Client: This site on a DinI family protein mixes greasy side chains with charged groups and exposed backbone. How should a minibinder cover the first while satisfying the rest?

The target: MLRIDIIFSSNQKGMMPPGIFEALEKEIDRKLRAQYQDMNVRIAWGTNASMSATGGKNDKDNKKVKEILQEIMEDDGWIPEVEGASDDVEYFDK

The starting binder: MTIEEVRKIFKKKIKKIRKIYEELLKEKGGDEEDEEEIFELMLIMLLEAQMEIIVLYYKVKKANQ

Here is the predicted structure of the unmutated complex.
Amino acid sequence: MLRIDIIFSSNQKGMMPPGIFEALEKEIDRKLRAQYQDMNVRIAWGTNASMSATGGKNDKDNKKVKEILQEIMEDDGWIPEVEGASDDVEYFDK
Amino acid sequence: MTIEEVRKIFKKKIKKIRKIYEELLKEKGGDEEDEEEIFELMLIMLLEAQMEIIVLYYKVKKANQ
Repeated sequence: MLRIDIIFSSNQKGMMPPGIFEALEKEIDRKLRAQYQDMNVRIAWGTNASMSATGGKNDKDNKKVKEILQEIMEDDGWIPEVEGASDDVEYFDK
Repeated sequence: MTIEEVRKIFKKKIKKIRKIYEELLKEKGGDEEDEEEIFELMLIMLLEAQMEIIVLYYKVKKANQ
């Protein structure tokens, strides 16, 4: 079973638009589900950002999955438009 | 700031991250475990860049509405 775990840093939680995790899951499904039908995707908040892909058939499959994840992270076309957006969005401040 | 300017910032961040990846691969490459670890590090840097850009996109889109 292919397993993808993505952790977003929680220090930006209040600044992120609603539905961003769902949008990312849909994009991962769009790119990978046809080849990896038995795939589990988990996206959550955590202390530190992280990304892993494990449980492919072999090292070549795990590498392919990570290359597709790279493509997704380098693309901004899946980021949802702001519809019914939160009225409390503040700029990022660290 | 415009959406196009945000895209330029994003592409600049991606180029910097790829350069870091290539430099690390040059220094530590040749072992499949090290190369996989370096690639995973690149993915984390890309995730962080993506998060920053998502925030910036929505800030600019709200300002333009």

Consultant: The binder lays its second helix along the site, while its first faces the target's acidic E74, D75 and D76. All structures and outcomes here are computed predictions, not measurements. Each mutant is compared with the parent, the best binder so far.

Client: Indicate whether E40->D + L43->Y raises, lowers or preserves binding.

Consultant: It lowers predicted binding. On the second helix, D40 keeps the salt bridge to target K66 but stops packing against it. Y43 gains hydrogen bonds to the target backbone and loses contact with target L69. Tyrosine may fit poorly here, though neither substitution is isolated.

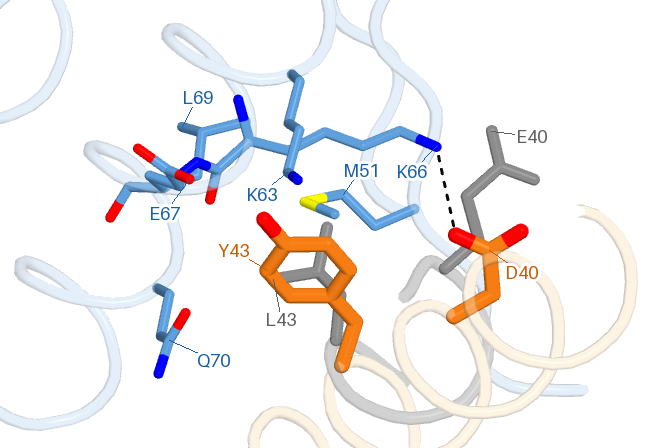
E40->D + L43->Y near target K66, E67 and L69, with old side chains gray, new ones orange and target residues blue. In every panel, a dashed line is a polar contact in that particular model; a bond that most other predictions lack is treated as absent in the text.

Client: What consequence does Q50->Y + I54->V have?

Consultant: Modelled binding becomes weaker. In the middle of the second helix, Y50 gives up glutamine's hydrogen bonds to the backbone of target M73 and D75. The shorter V54 no longer reaches target M16 or I79, perhaps leaving a hydrophobic patch underfilled.

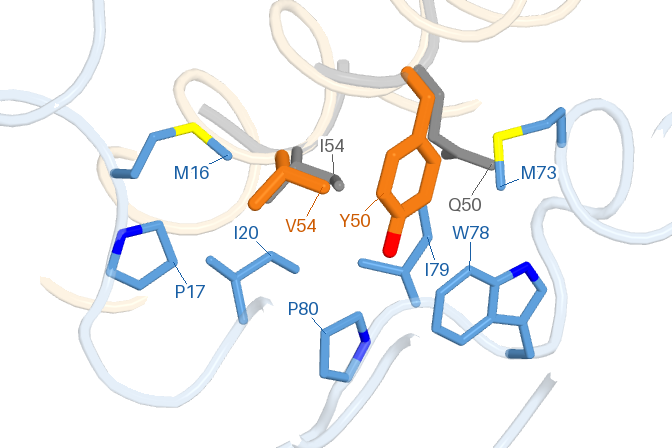
Q50->Y + I54->V with target M16, M73, W78 and I79.

Client: Does F10->G weaken the interaction?

Consultant: No, the predicted interaction is essentially unaffected, and the parent stays. This first-helix ring rests against target E74, D75 and D76, whereas glycine makes no lasting contact, so that packing seems dispensable.

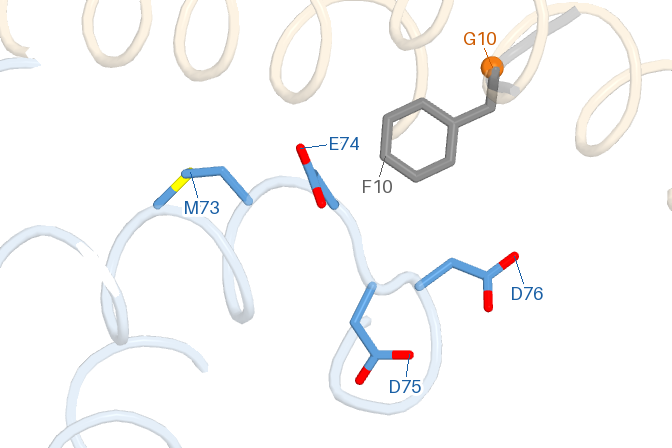
F10->G beside target E74, D75 and D76.

Client: How does F10->K + L47->Y + Y57->K compare with the parent?

Consultant: It matches the parent closely in predicted affinity and is not kept. K10 bonds to the backbone of target M73 and E74, and Y47 to that of target I7. K57, however, loses tyrosine's hydrogen bond to target D76 and most of its packing. Gains and losses may cancel.

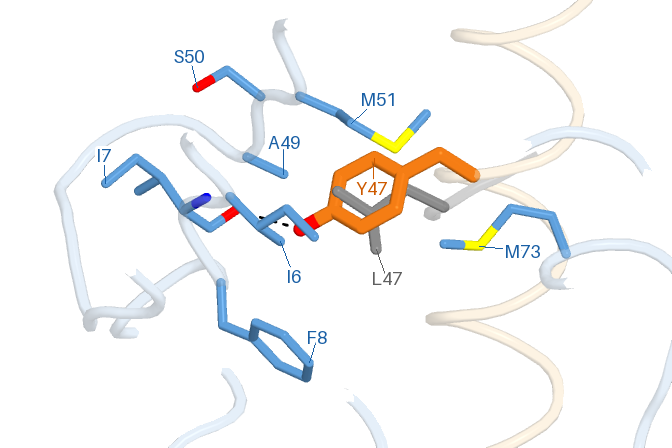
L47->Y among target I6, I7, F8 and M73.

Client: Does K28->R + Q50->M + I54->M raise, lower or preserve binding?

Consultant: It is predicted to lower it. Binder position 28 stays off the interface. M50 trades its backbone bonds for contact with target F8 and L24, while M54 exchanges target P17 for W78. The extra greasy contact apparently does not compensate.

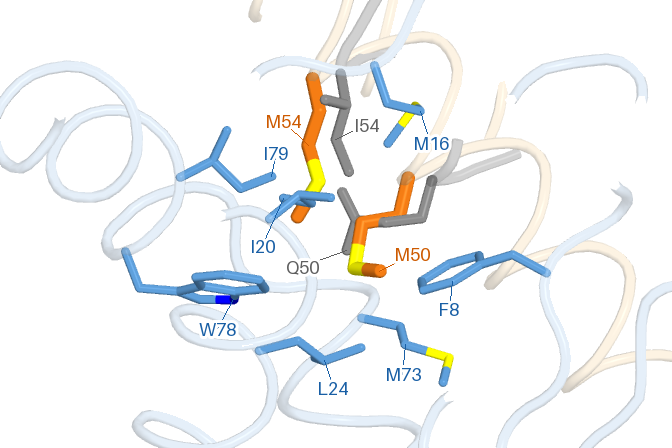
Q50->M + I54->M with target F8, L24 and W78.

Client: What does F10->Y + E40->D + M42->H do to binding?

Consultant: Computed binding is about unchanged, so the parent stands. Y10 adds a hydrogen bond to the backbone of target M73, D40 still pairs with target K66, and H42 bonds to target Q70 where methionine packed. The new polar contacts bring no evident net gain.

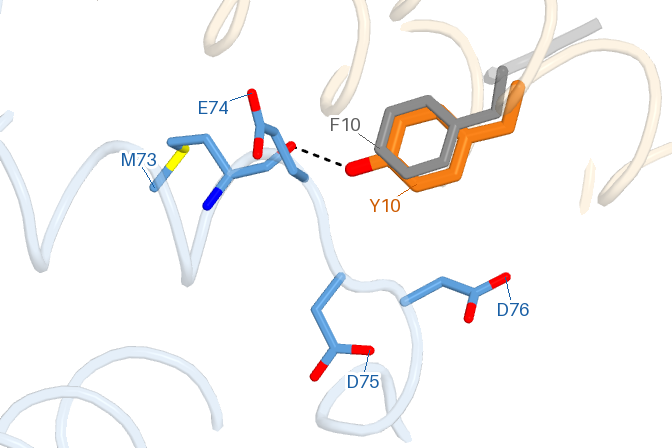
F10->Y beside target M73, E74 and D76.

Client: Does Q50->L + K59->E weaken the interaction?

Consultant: No, it is predicted to stay much the same, and the parent is retained. L50 still lies against target M73 and W78, and binder position 59 has no steady partner either way. Glutamine's backbone bonds seem replaceable, perhaps because leucine is cheaper to remove from water.

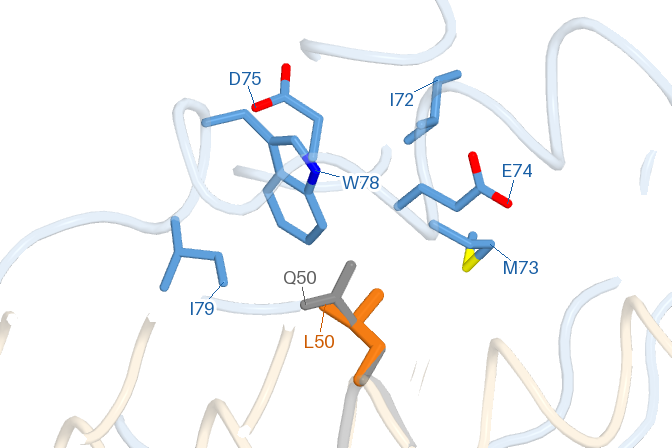
Q50->L with target M73, D75 and W78.

Client: How does the F10->D + E40->A + M42->G mutant compare?

Consultant: Its predicted affinity falls short of the parent's. D10 puts a negative charge near target D76, A40 loses the salt bridge to target K66, and G42 leaves target Q70. Since simply removing the binder's F10 ring is tolerated, repulsion or the other two losses are likelier causes.

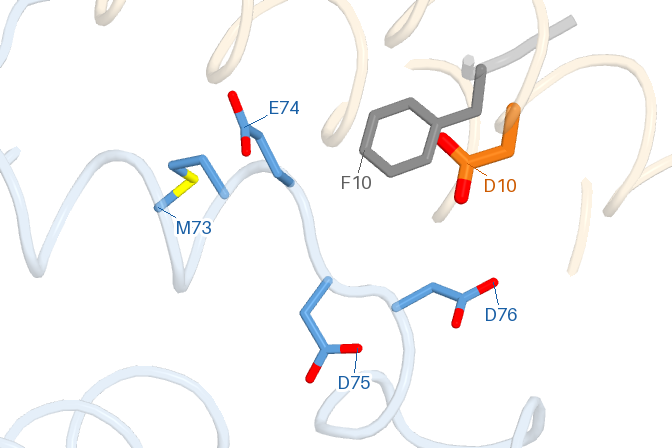
F10->D beside target E74, D75 and D76.

Client: Indicate how L46->W + Q50->F shifts binding.

Consultant: It lowers modelled binding. W46 adds packing on target M51 and M73 and a hydrogen bond to E74; F50 reaches target F8 but loses the backbone bonds. Binder E36 also loses its salt bridge to target K66, suggesting that the added bulk disturbs how the helix sits.

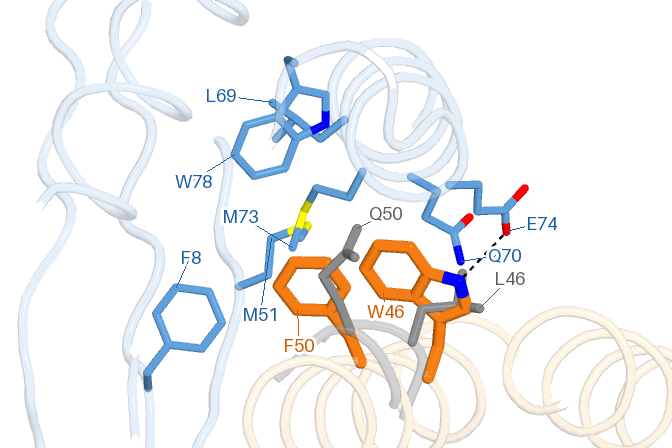
L46->W + Q50->F with target F8, M51, M73 and E74.

Client: What consequence does M51->Q in the binder have?

Consultant: Predicted binding becomes stronger, and this mutant becomes the parent. Q51 still packs against target F8 and S9, exchanges Q12 for M16, and adds a hydrogen bond to the S9 backbone. Its amide probably satisfies a polar group on the target strand that methionine only covers.

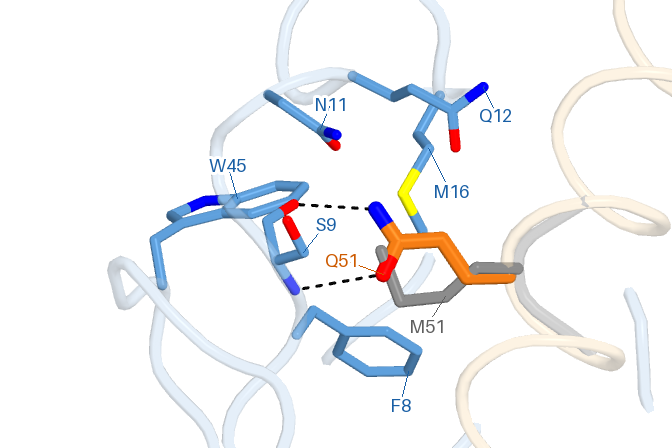
Binder M51->Q with target F8, S9, Q12 and M16.

Client: Does I3->A + F10->H + V55->I weaken the interaction?

Consultant: No, the modelled interaction tightens, and all three carry forward. H10 packs less widely than phenylalanine but bonds to the backbone of target M73. The larger I55 adds target M16 to Q12 and M15. Binder position 3 has no steady contact, and no substitution can take sole credit.

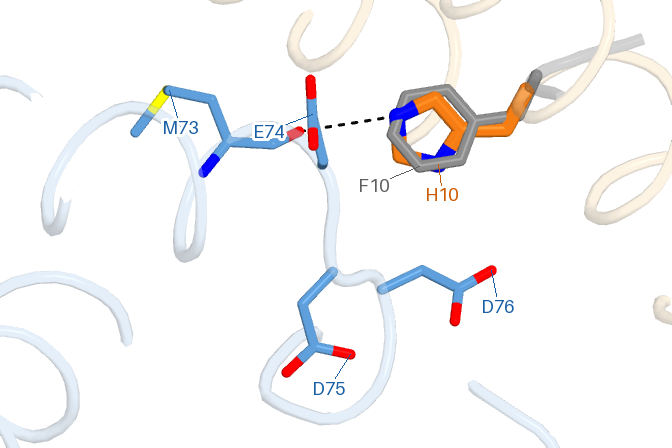
F10->H beside target M73 and E74.

Client: How does R7->N + Q50->F + I54->N compare with this parent?

Consultant: It falls far short in predicted affinity. N7 now hydrogen-bonds to target D76. F50 touches more hydrophobic surface but forfeits bonds to the backbone of target I72, M73 and D75. N54 loses target I79 and sets an amide among M16, P17 and I20, plausibly a costly place for a polar group.

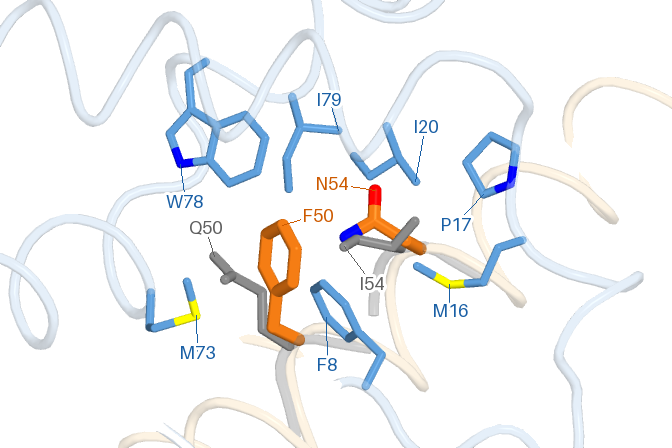
Q50->F + I54->N with target M16, I20, M73 and I79.

Client: Does A3->I + R18->K + K61->R raise, lower or preserve binding?

Consultant: It lowers computed binding. I3 remains without a partner, and K18 preserves the salt bridge to target E74. Near the binder's end, R61 touches target E81 and V82 but loses lysine's salt bridge to E81, which may contribute.

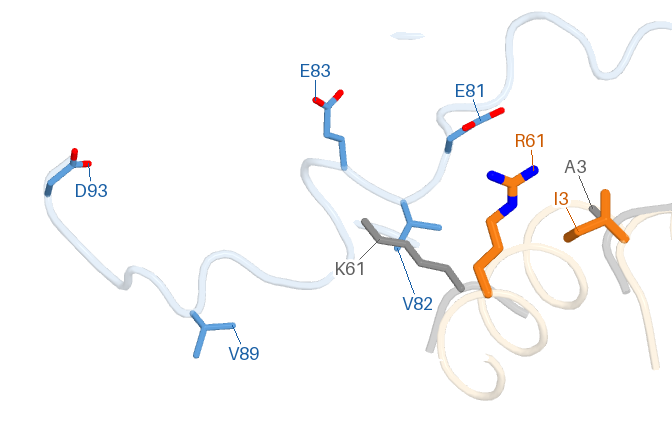
K61->R + A3->I, with target E81, V82 and E83.

Client: What follows from R18->Q + F39->L + Q50->M?

Consultant: Predicted binding is essentially unchanged, and the parent stays. Q18 replaces the salt bridge to target E74 with a hydrogen bond, L39 keeps target K66 but loses E67 and Q70, and M50 swaps backbone bonds for contact with target I79. This tolerance hints that I54->M is the liability in the earlier double-methionine mutant, though the parents differ.

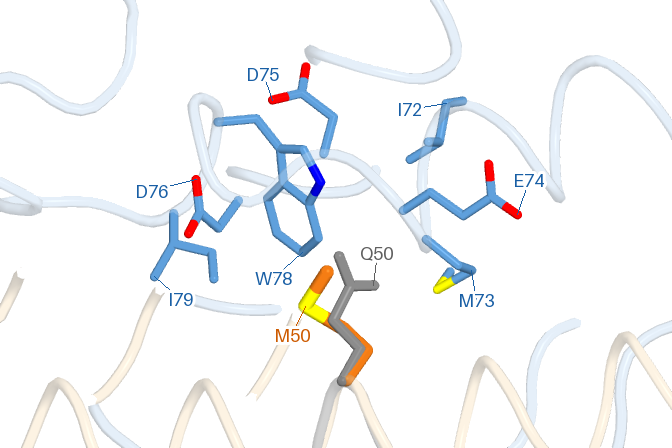
Q50->M with target M73, W78 and I79.

Client: Does M42->F + L43->F weaken the interaction?

Consultant: Yes, the predicted weakening is large. F42 still meets target Q70, but F43 shifts from target K66 to L69. Target K66 also loses its salt bridge with binder E36 and its packing with binder E40. Two adjacent rings may be too bulky here.

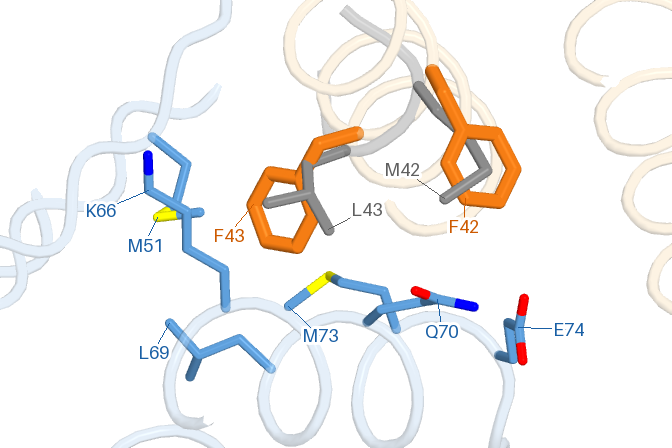
M42->F + L43->F near target K66, L69 and Q70.

Client: How does L46->V + Q51->M + K59->L compare?

Consultant: It falls short of the parent in modelled affinity. V46 retains target M73 but loses Q70 and E74, and L59 gives up a glancing contact with target M15. Restoring binder M51 removes the bond to the target S9 backbone, so the decline agrees with glutamine's earlier advantage.

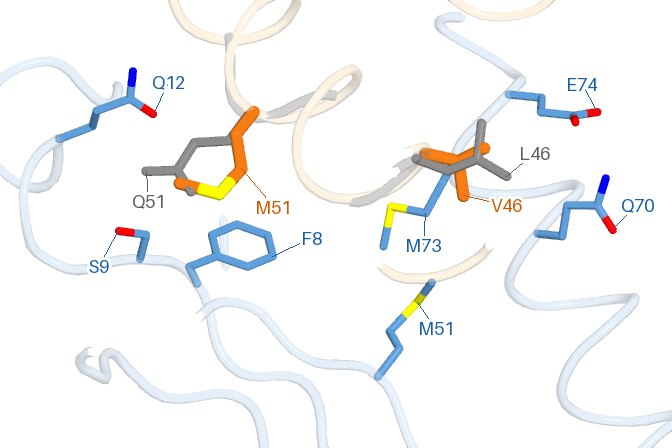
Q51->M + L46->V with target S9, Q70, M73 and E74.

Client: Indicate how I14->V + I53->E affects binding.

Consultant: It is expected to lower it. V14 keeps its contact with target E74. Binder I53 only grazes target I79, but E53 brings a carboxylate close to target D76, so repulsion is a plausible cause.

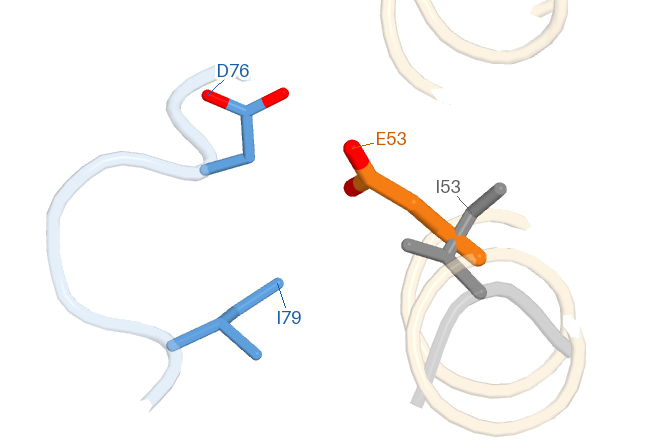
I53->E near target D76 and I79.

Client: What consequence does L43->V + L46->Y have?

Consultant: Predicted binding becomes much weaker. V43 keeps only target M51, losing K66 and Q70. Y46 hydrogen-bonds to target E74 but leaves M73. The two leucines seem to match this surface better than a short branch and a large ring.

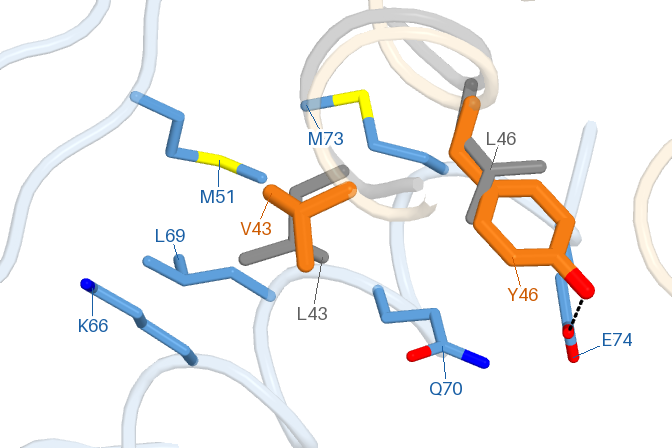
L43->V + L46->Y with target M51, K66, M73 and E74.

Client: Does E40->D + K61->Y weaken the interaction?

Consultant: No, the predicted interaction tightens, and both are kept. D40 retains the salt bridge to target K66 without the packing, while Y61 retains packing on target E81 without the salt bridge. These contacts do not explain the gain.

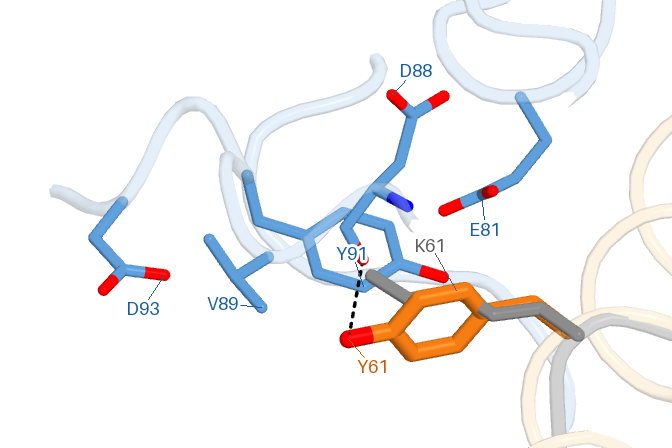
K61->Y with target E81, V89 and Y91.

Client: Which design is best overall?

Consultant: The one carrying I3->A + F10->H + E40->D + M51->Q + V55->I + K61->Y. It is predicted to bind far better than the start, with a confidently modelled interface.

Its sequence: MTAEEVRKIHKKKIKKIRKIYEELLKEKGGDEEDEEEIFDLMLIMLLEAQQEIIILYYKVYKANQ

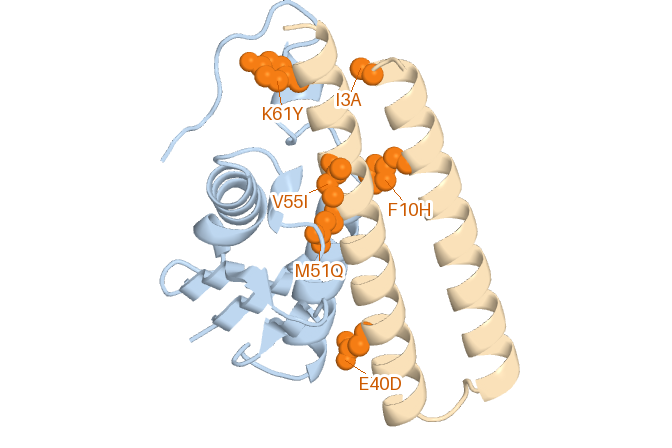
The final complex, target pale blue and binder pale orange, with side chains that differ from the start as orange spheres.

Client: What does this target want from a binder?

Consultant: The predictions favor an aliphatic core on the second helix: L43 and L46 against the target helix around Q70, and I54 against target M16, P17, I20 and I79. Every mutant altering one of these fares worse, though always with other substitutions present. The clearest single gain is binder Q51, which bonds to the target S9 backbone.

Around that core, the binder's H10, I55, D40 and Y61 are favored as parts of combinations, offering a backbone hydrogen bond, hydrophobic reach, an acid for target K66 and a ring against target E81. Binder position 10 is permissive, and position 50 accepts glutamine, leucine or methionine. The predictions argue against aromatic rings at binder positions 43, 46 and 50, smaller or polar replacements for the core leucines and isoleucine, and acids at 10 or 53, close to target D76.